Mutating a minibinder against Halomonas YafO

The target is the mRNA interferase YafO from Halomonas: MAKVFTTTQLRDALGEDSFRQLRDEFLDWLQVGEYEHITFGKDSAFRTPRLAVDEELRHVHLIPIFDEAARDQWLLRYQRRSRKTSSRILVYTRGYYDPEKYLLIDILDEPDGHDLMCQDPQLINALAELAERFRQQY

The starting design is an 87-residue minibinder: GVSLLDIAEKVEKASEGANPIAKEAASTVVHIARKRLKKGEKTVEFSPETKEAYKLFLEWLANGGVGTISFKEAYKFWEEIVKSLLQ

Predicted structure:
Amino acid sequence: MAKVFTTTQLRDALGEDSFRQLRDEFLDWLQVGEYEHITFGKDSAFRTPRLAVDEELRHVHLIPIFDEAARDQWLLRYQRRSRKTSSRILVYTRGYYDPEKYLLIDILDEPDGHDLMCQDPQLINALAELAERFRQQY
Amino acid sequence: GVSLLDIAEKVEKASEGANPIAKEAASTVVHIARKRLKKGEKTVEFSPETKEAYKLFLEWLANGGVGTISFKEAYKFWEEIVKSLLQ
Repeated sequence: MAKVFTTTQLRDALGEDSFRQLRDEFLDWLQVGEYEHITFGKDSAFRTPRLAVDEELRHVHLIPIFDEAARDQWLLRYQRRSRKTSSRILVYTRGYYDPEKYLLIDILDEPDGHDLMCQDPQLINALAELAERFRQQY
Repeated sequence: GVSLLDIAEKVEKASEGANPIAKEAASTVVHIARKRLKKGEKTVEFSPETKEAYKLFLEWLANGGVGTISFKEAYKFWEEIVKSLLQ
């Protein structure tokens, strides 16, 4: 049975009710997959920097909230069973010793989340350090 | 059929006092309903199951998005509504 943890910074930013929702959506997405899930979409591993690769840092796209045109494109892709992409990104990892454990690390939010992911390697390295600490324990 | 304008107005109104997550869920329903209105549609056909989901979702919103049902249950109602509106 999968168990989902969060960083303190993400939990504090979301609040308890929003964290519980995100956790439940993440678990549902793991079960039903990206084509069946409305709010979670394309999932990929980071290819850089090196620590992000070593610690199996991943990102999954989330339904846009503020950009109405982006939300229209997302919903169209859902209807067409295409991969859903956005500038709202959930960064996460899974356990080294126990692959059924997950850590939700941060949301890189609209409008720049995708750009930050690609253009700010110091940010991604910092997130990868959180993944490293988690993976030393799980 | 169910009025698209009624859906947009009732869902938006019910969500005014709701927590941020409930407001996000509501905003997607309102968005889709208003987009269909802009295309000239006026009603949508909901199955009996979707009508029940819509009623329960509205009640959950009116309670601030915390009521006696779990978020997982509310999400399933929301999902049913969204799928119906996208057809």

The site on YafO includes a helical stretch around Ser18, Gln21 and Glu25, another from Glu68 to Gln79, and loops bearing Ile38, Thr39 and Ile65. The binder meets it with helices 2 and 4. All structures and binding outcomes here come from computation, not experiment. Each mutant is made from, and compared with, the best design so far, called the incumbent.

1. L86F is predicted to diminish binding sharply. In helix 4, the binder's Leu86 rests against the target's Leu75, Tyr78 and Gln79, with a backbone hydrogen bond to Gln79. The mutant has no reliable bound structure, suggesting that a rigid ring fits this spot poorly.

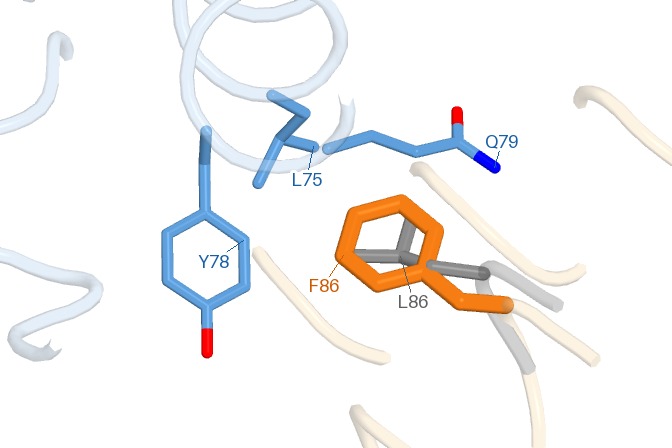
L86F beside target Leu75, Tyr78 and Gln79, with the old side chain gray, the new one orange and target residues blue. Dashes in these pictures mark polar contacts in a single prediction; the text counts only contacts that most of the models share.

2. P20L is predicted to boost binding. The binder's Pro20, early in helix 2, has no lasting target contact, whereas Leu20 makes a backbone hydrogen bond to target Ser18. Binder Asn19 and Ile21 also gain hydrogen bonds to Ser18, and Asn19 settles against target Asp17. Proline lacks a backbone NH, so replacing it plausibly lets this helix end engage the serine. The mutant becomes the incumbent.

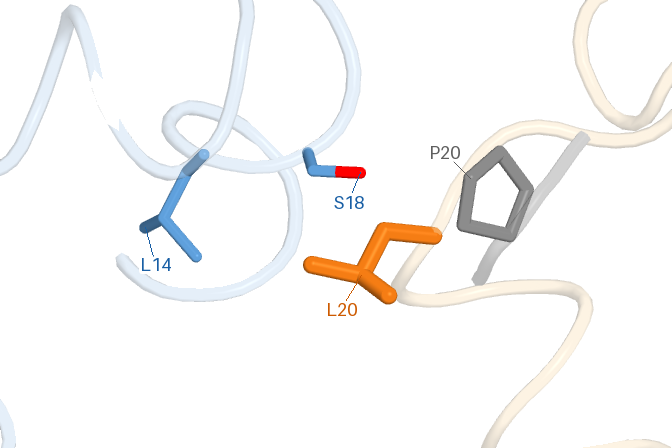
P20L with target Leu14 and Ser18.

3. With A14L, predicted binding is greatly reduced. Neither side chain at this helix 1 position holds a target contact, yet binder Asn19 loses its contacts with target Asp17 and Ser18, and binder Ile21 its bond to Ser18. The extra bulk may displace the approach to helix 2.

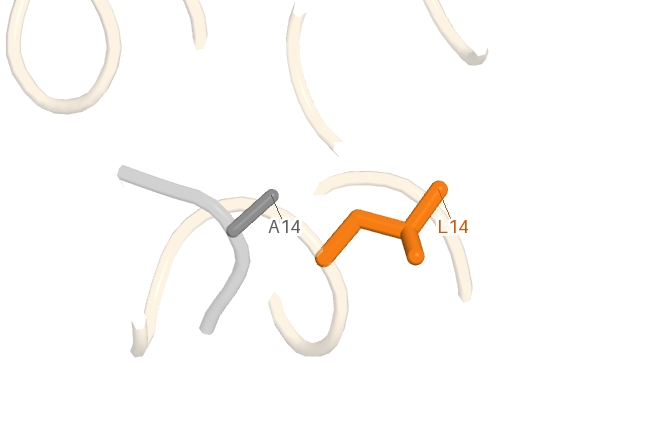
A14L, with no target residue near enough to draw.

4. V82M is predicted to be strongly deleterious. The binder's Val82, in helix 4, lies against target Ile38, and with methionine no dependable complex emerges. Both are hydrophobic, so the likely problem is shape, with a long chain replacing a compact one.

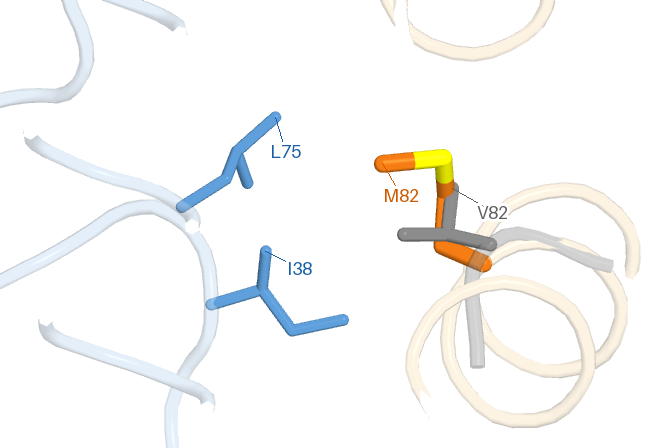
V82M with target Ile38 and Leu75.

5. Together, E24I and Q87N are predicted to diminish binding severely. In the incumbent, Glu24 of helix 2 touches target Ile65 and forms a salt bridge with target Arg88, while the binder's terminal Gln87 has no stable contact. The mutant's placement is uncertain. Losing the charge pair is a plausible cause, though the two mutations are not separated.

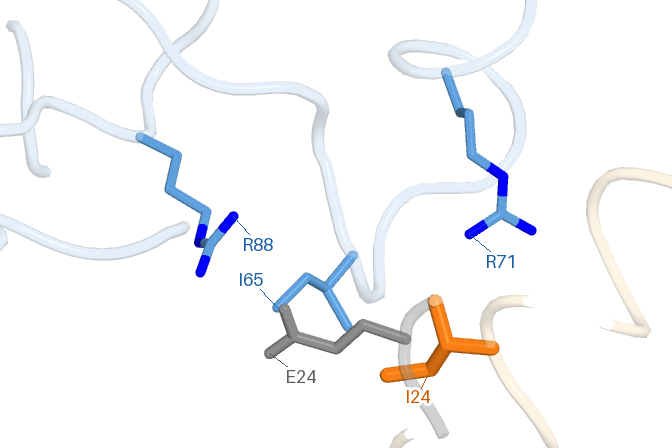
E24I with target Ile65, Arg71 and Arg88.

6. Predicted binding is reduced by F71Q. The ring of binder Phe71, in helix 4, covers target Gln21, Asp24 and Glu25. Glutamine instead hydrogen-bonds to Gln21 and the backbone of target Asp17, while binder Asn19 and Leu20 lose their bonds to target Ser18. The new polar contacts apparently cannot repay these losses.

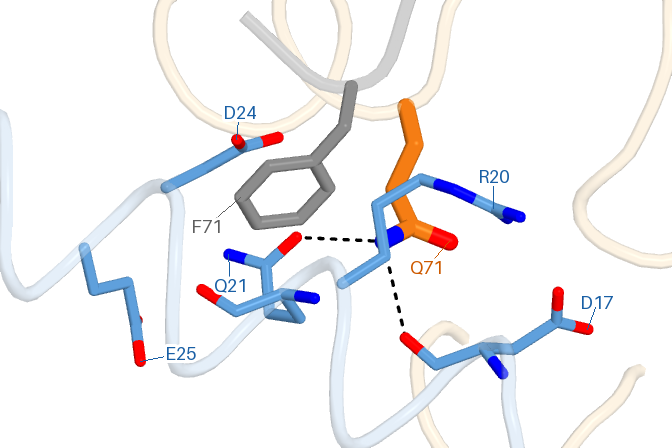
F71Q with target Asp17, Arg20, Gln21, Asp24 and Glu25.

7. I32K is predicted to be highly deleterious. The binder's Ile32, in helix 2, makes a hydrophobic contact with target Leu75, and the lysine mutant cannot be placed with confidence. A charge is probably costly against this nonpolar surface, especially with target Arg71 nearby.

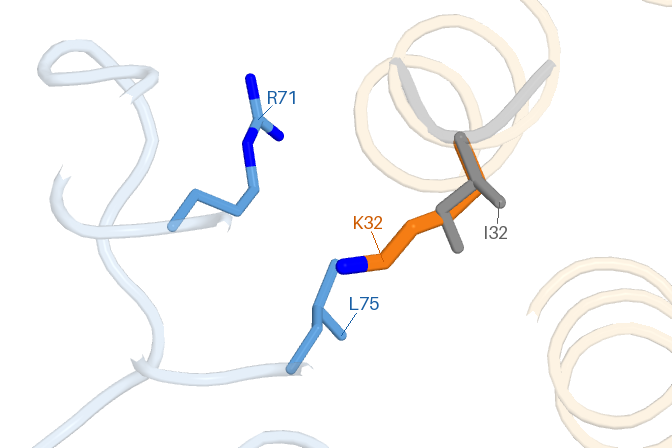
I32K laid onto the earlier design's pose, with target Arg71 and Leu75.

8. For A22K, predicted binding is much reduced. The binder's Ala22, in helix 2, only grazes target Gln21, but lysine leaves no trustworthy bound model. So light a contact explains little, and there may simply be no room for a long, charged side chain.

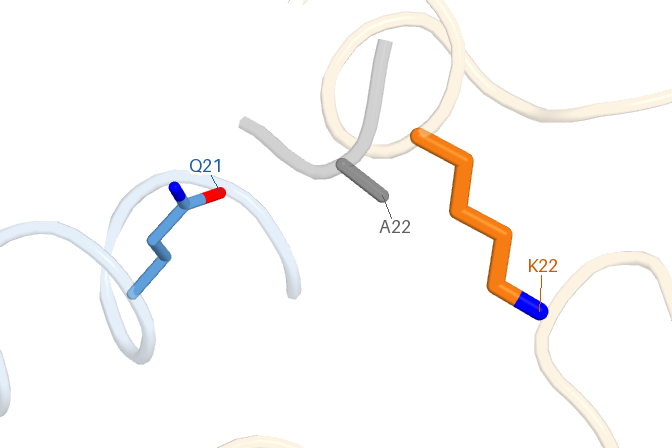
A22K with target Gln21.

9. Combining A14L with F77H is predicted to diminish binding. Neither binder position, in helices 1 and 4 respectively, keeps a target contact before or after, so contacts do not explain the result. The drop is smaller than with A14L alone, hinting that His77 helps in this background.

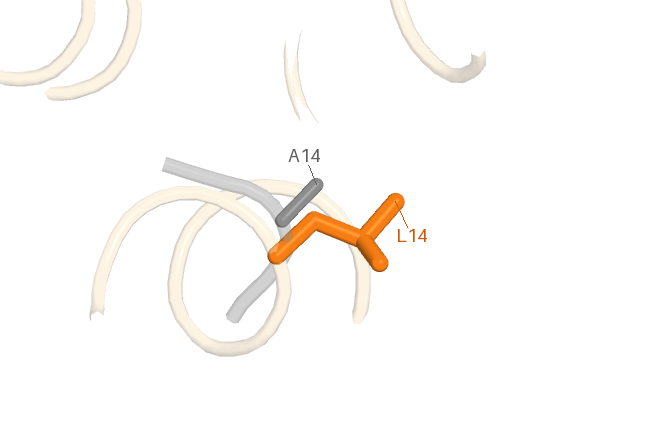
A14L in the double mutant, with no target residue near enough to draw.

10. E24R leaves predicted binding greatly reduced. Binder Glu24 pairs with target Arg88 beside Ile65, whereas arginine would bring two positive charges together. No convincing complex results. Along with the E24I double mutant, this suggests that the position needs its negative charge.

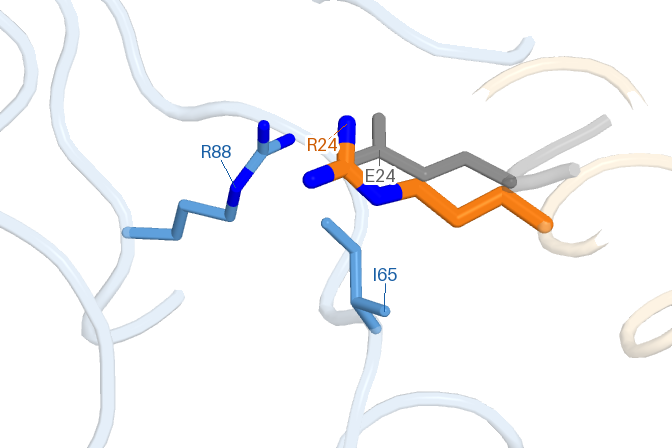
E24R with target Ile65 and Arg88.

11. L20P with T50V is predicted to be markedly deleterious. The restored proline only brushes target Ser18, and the backbone bonds to it from binder residues 20 and 21 disappear. Binder Gly65 also loses its bond to target Gln21, and binder Phe71 its contact with target Glu25. This fits the earlier gain from removing proline, although T50V, in helix 3 and without steady target contact, may contribute.

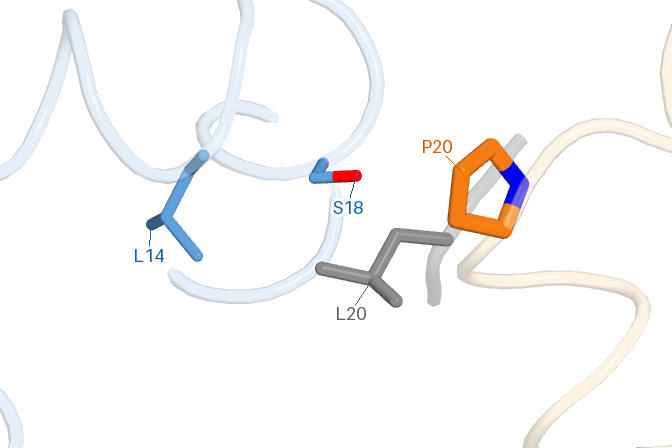
L20P with target Leu14 and Ser18.

12. I21A is predicted to diminish binding. Alanine in helix 2 still touches target Ser18 and Gln21, but lacks the backbone bond that Ile21 makes to Ser18. Binder Asn19 also loses its bond to Ser18, and binder Val66 its contact with target Asp17. The larger side chain seems to keep this region seated.

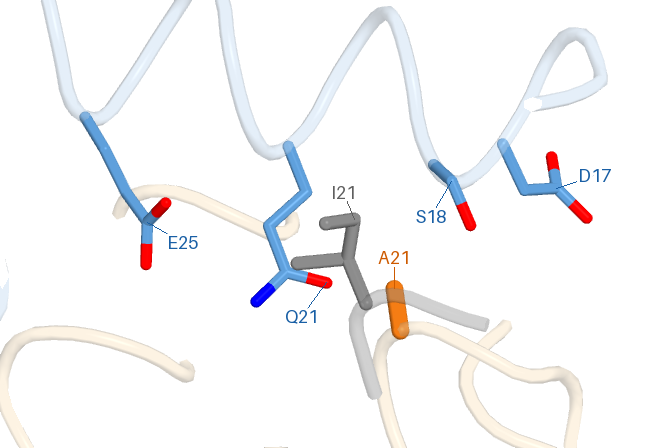
I21A with target Asp17, Ser18, Gln21 and Glu25.

13. With N19K and I21V, predicted binding is sharply reduced. Lysine in the binder's loop trades Asn19's hydrogen bond to target Ser18 for a salt bridge with target Asp17, while valine keeps contact with target Gln21 but not Ser18. The binder shifts, and its Leu20, Glu24 and Thr28 lose their bonds to target Ser18, Arg88 and Arg71, respectively. Whichever mutation is responsible, one new salt bridge appears a poor exchange.

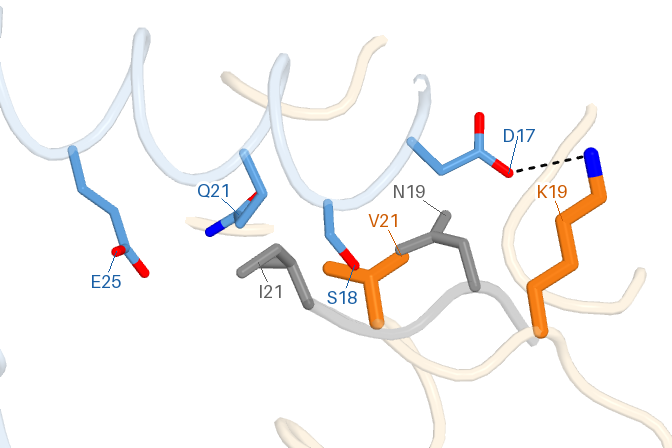
N19K and I21V with target Asp17, Ser18, Gln21 and Glu25.

14. The pair L20H and E24I is predicted to diminish binding greatly. In the incumbent, these helix 2 positions bond to target Ser18 and Arg88, but the mutant has no well-defined pose. Histidine retains a backbone NH, so suspicion falls on the missing glutamate, though L20H is not tested alone.

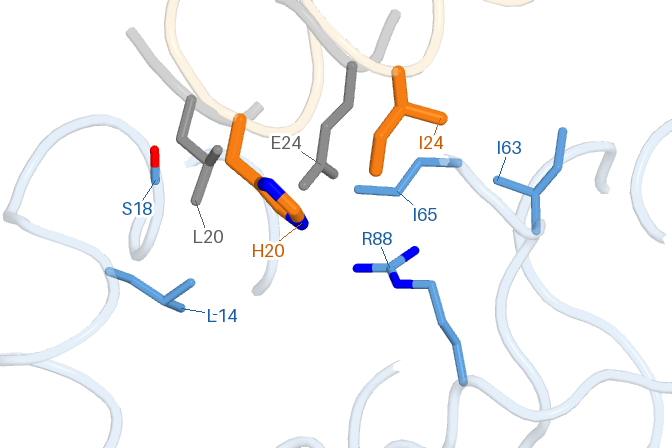
L20H and E24I with target Leu14, Ser18, Ile63, Ile65 and Arg88.

15. H31N plus L86Y is predicted to be severely deleterious. Binder His31, in helix 2, lies against target Glu68 and Arg71 and hydrogen-bonds to Asp72, while binder Leu86 meets target Leu75, Tyr78 and Gln79. The mutant yields no reliable complex. Tyrosine may clash as phenylalanine seemed to, or the shorter asparagine may fall short of its partners.

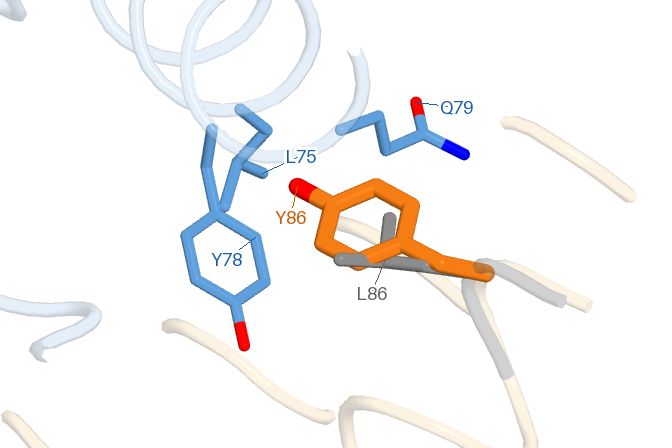
L86Y laid onto the earlier design's pose, with target Leu75, Tyr78 and Gln79.

16. Predicted binding is essentially unchanged by K35E with G65P. In helix 2, binder Lys35's salt bridge to target Asp72 gives way to a like charge near target Glu68 and Asp72. In a binder loop, Gly65's backbone bond to target Gln21 is replaced by proline resting on target Asp17. Binder Phe71 moves off target Glu25 toward Asp17 and Arg20, and binder Tyr75 gains a bond to the backbone of target Ile38. Gains may offset losses, and the incumbent stays.

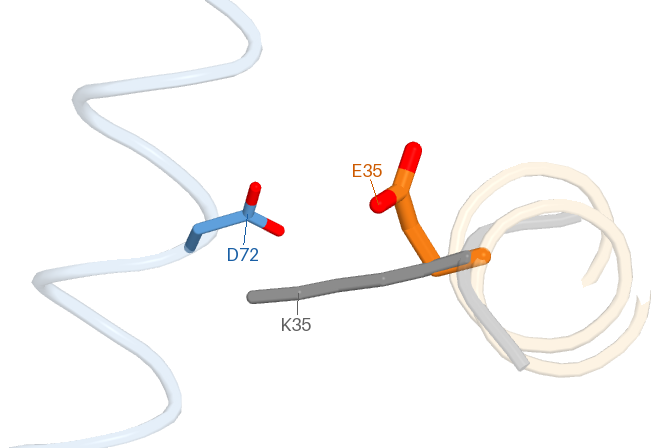
K35E with target Asp72.

17. A25L with F77H is predicted to boost binding substantially. In helix 2, binder Ala25 has no persistent target contact, and leucine only skims target Glu25 and Thr39. Binder position 77 stays out of contact. The clearer changes are indirect: binder Tyr75 gains hydrogen bonds to the side chain and backbone of target Thr39, and binder Thr28 now touches target Leu75. The mutations may adjust how helices 2 and 4 sit, but neither can take sole credit. This mutant becomes the incumbent, carrying P20L with it.

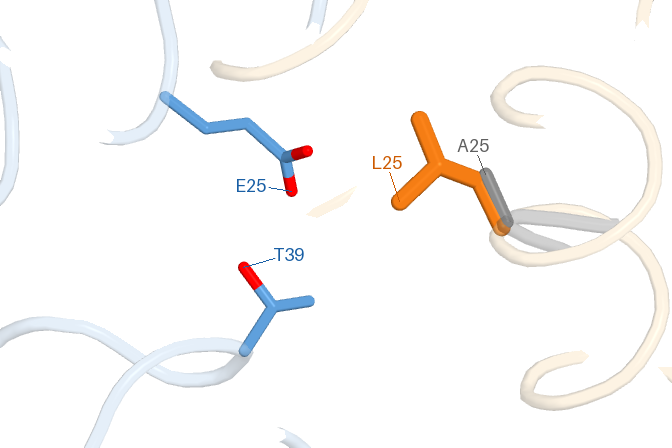
A25L with target Glu25 and Thr39.

18. Y75V is predicted to be strongly deleterious. Binder Tyr75, in helix 4, lies against target Glu25, His37 and Thr39 and hydrogen-bonds to the latter two. Valine has neither the reach nor the hydroxyl, which probably explains why no credible complex remains.

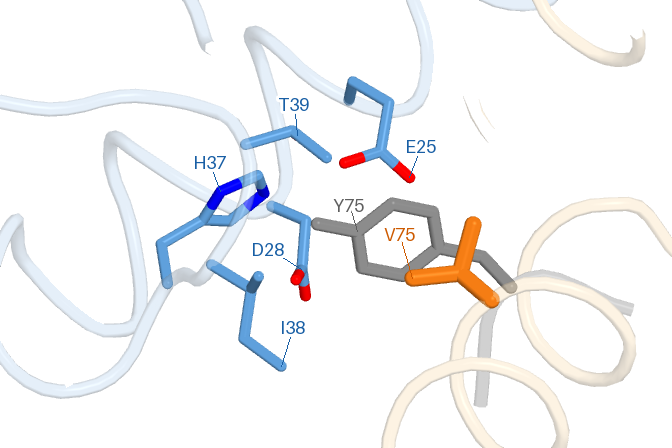
Y75V with target Glu25, Asp28, His37, Ile38 and Thr39.

The best design overall is mutant 17, which carries P20L, A25L and F77H. Its modelled interface is confident, and its predicted binding is greatly improved over the start: GVSLLDIAEKVEKASEGANLIAKELASTVVHIARKRLKKGEKTVEFSPETKEAYKLFLEWLANGGVGTISFKEAYKHWEEIVKSLLQ

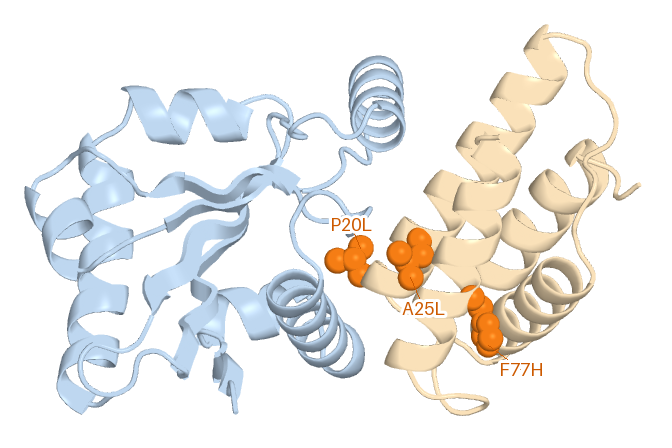
The whole final complex, with the target pale blue, the binder pale orange and side chains that differ from the start as orange spheres.

Against YafO, the predictions favor a binder whose Asn19, Leu20 and Ile21 hydrogen-bond to target Ser18, with a backbone NH at position 20 and a full-sized hydrophobic side chain at 21. They favor an acid at binder position 24 for target Arg88, an aromatic ring at 71 over target Gln21, Asp24 and Glu25, and tyrosine at 75 for target His37 and Thr39. Aliphatic binder residues suit the nonpolar patches: Ile32 and Leu86 on target Leu75, and Val82 on target Ile38. Binder Leu25 and His77 are favored as a pair. Binder Ser27, Thr28 and His31 supply hydrogen bonds to target Arg71 and Asp72, though none is tested alone, while the salt bridge from binder Lys35 looks dispensable, at least alongside G65P.

On the binder, the predictions argue against proline at 20, added bulk at 14, lysine at 22 or 32, loss of the negative charge at 24, methionine at 82 and rings at 86. They also disfavor smaller side chains at 21, 71 and 75, and trading the Ser18 hydrogen bonds for a single new salt bridge.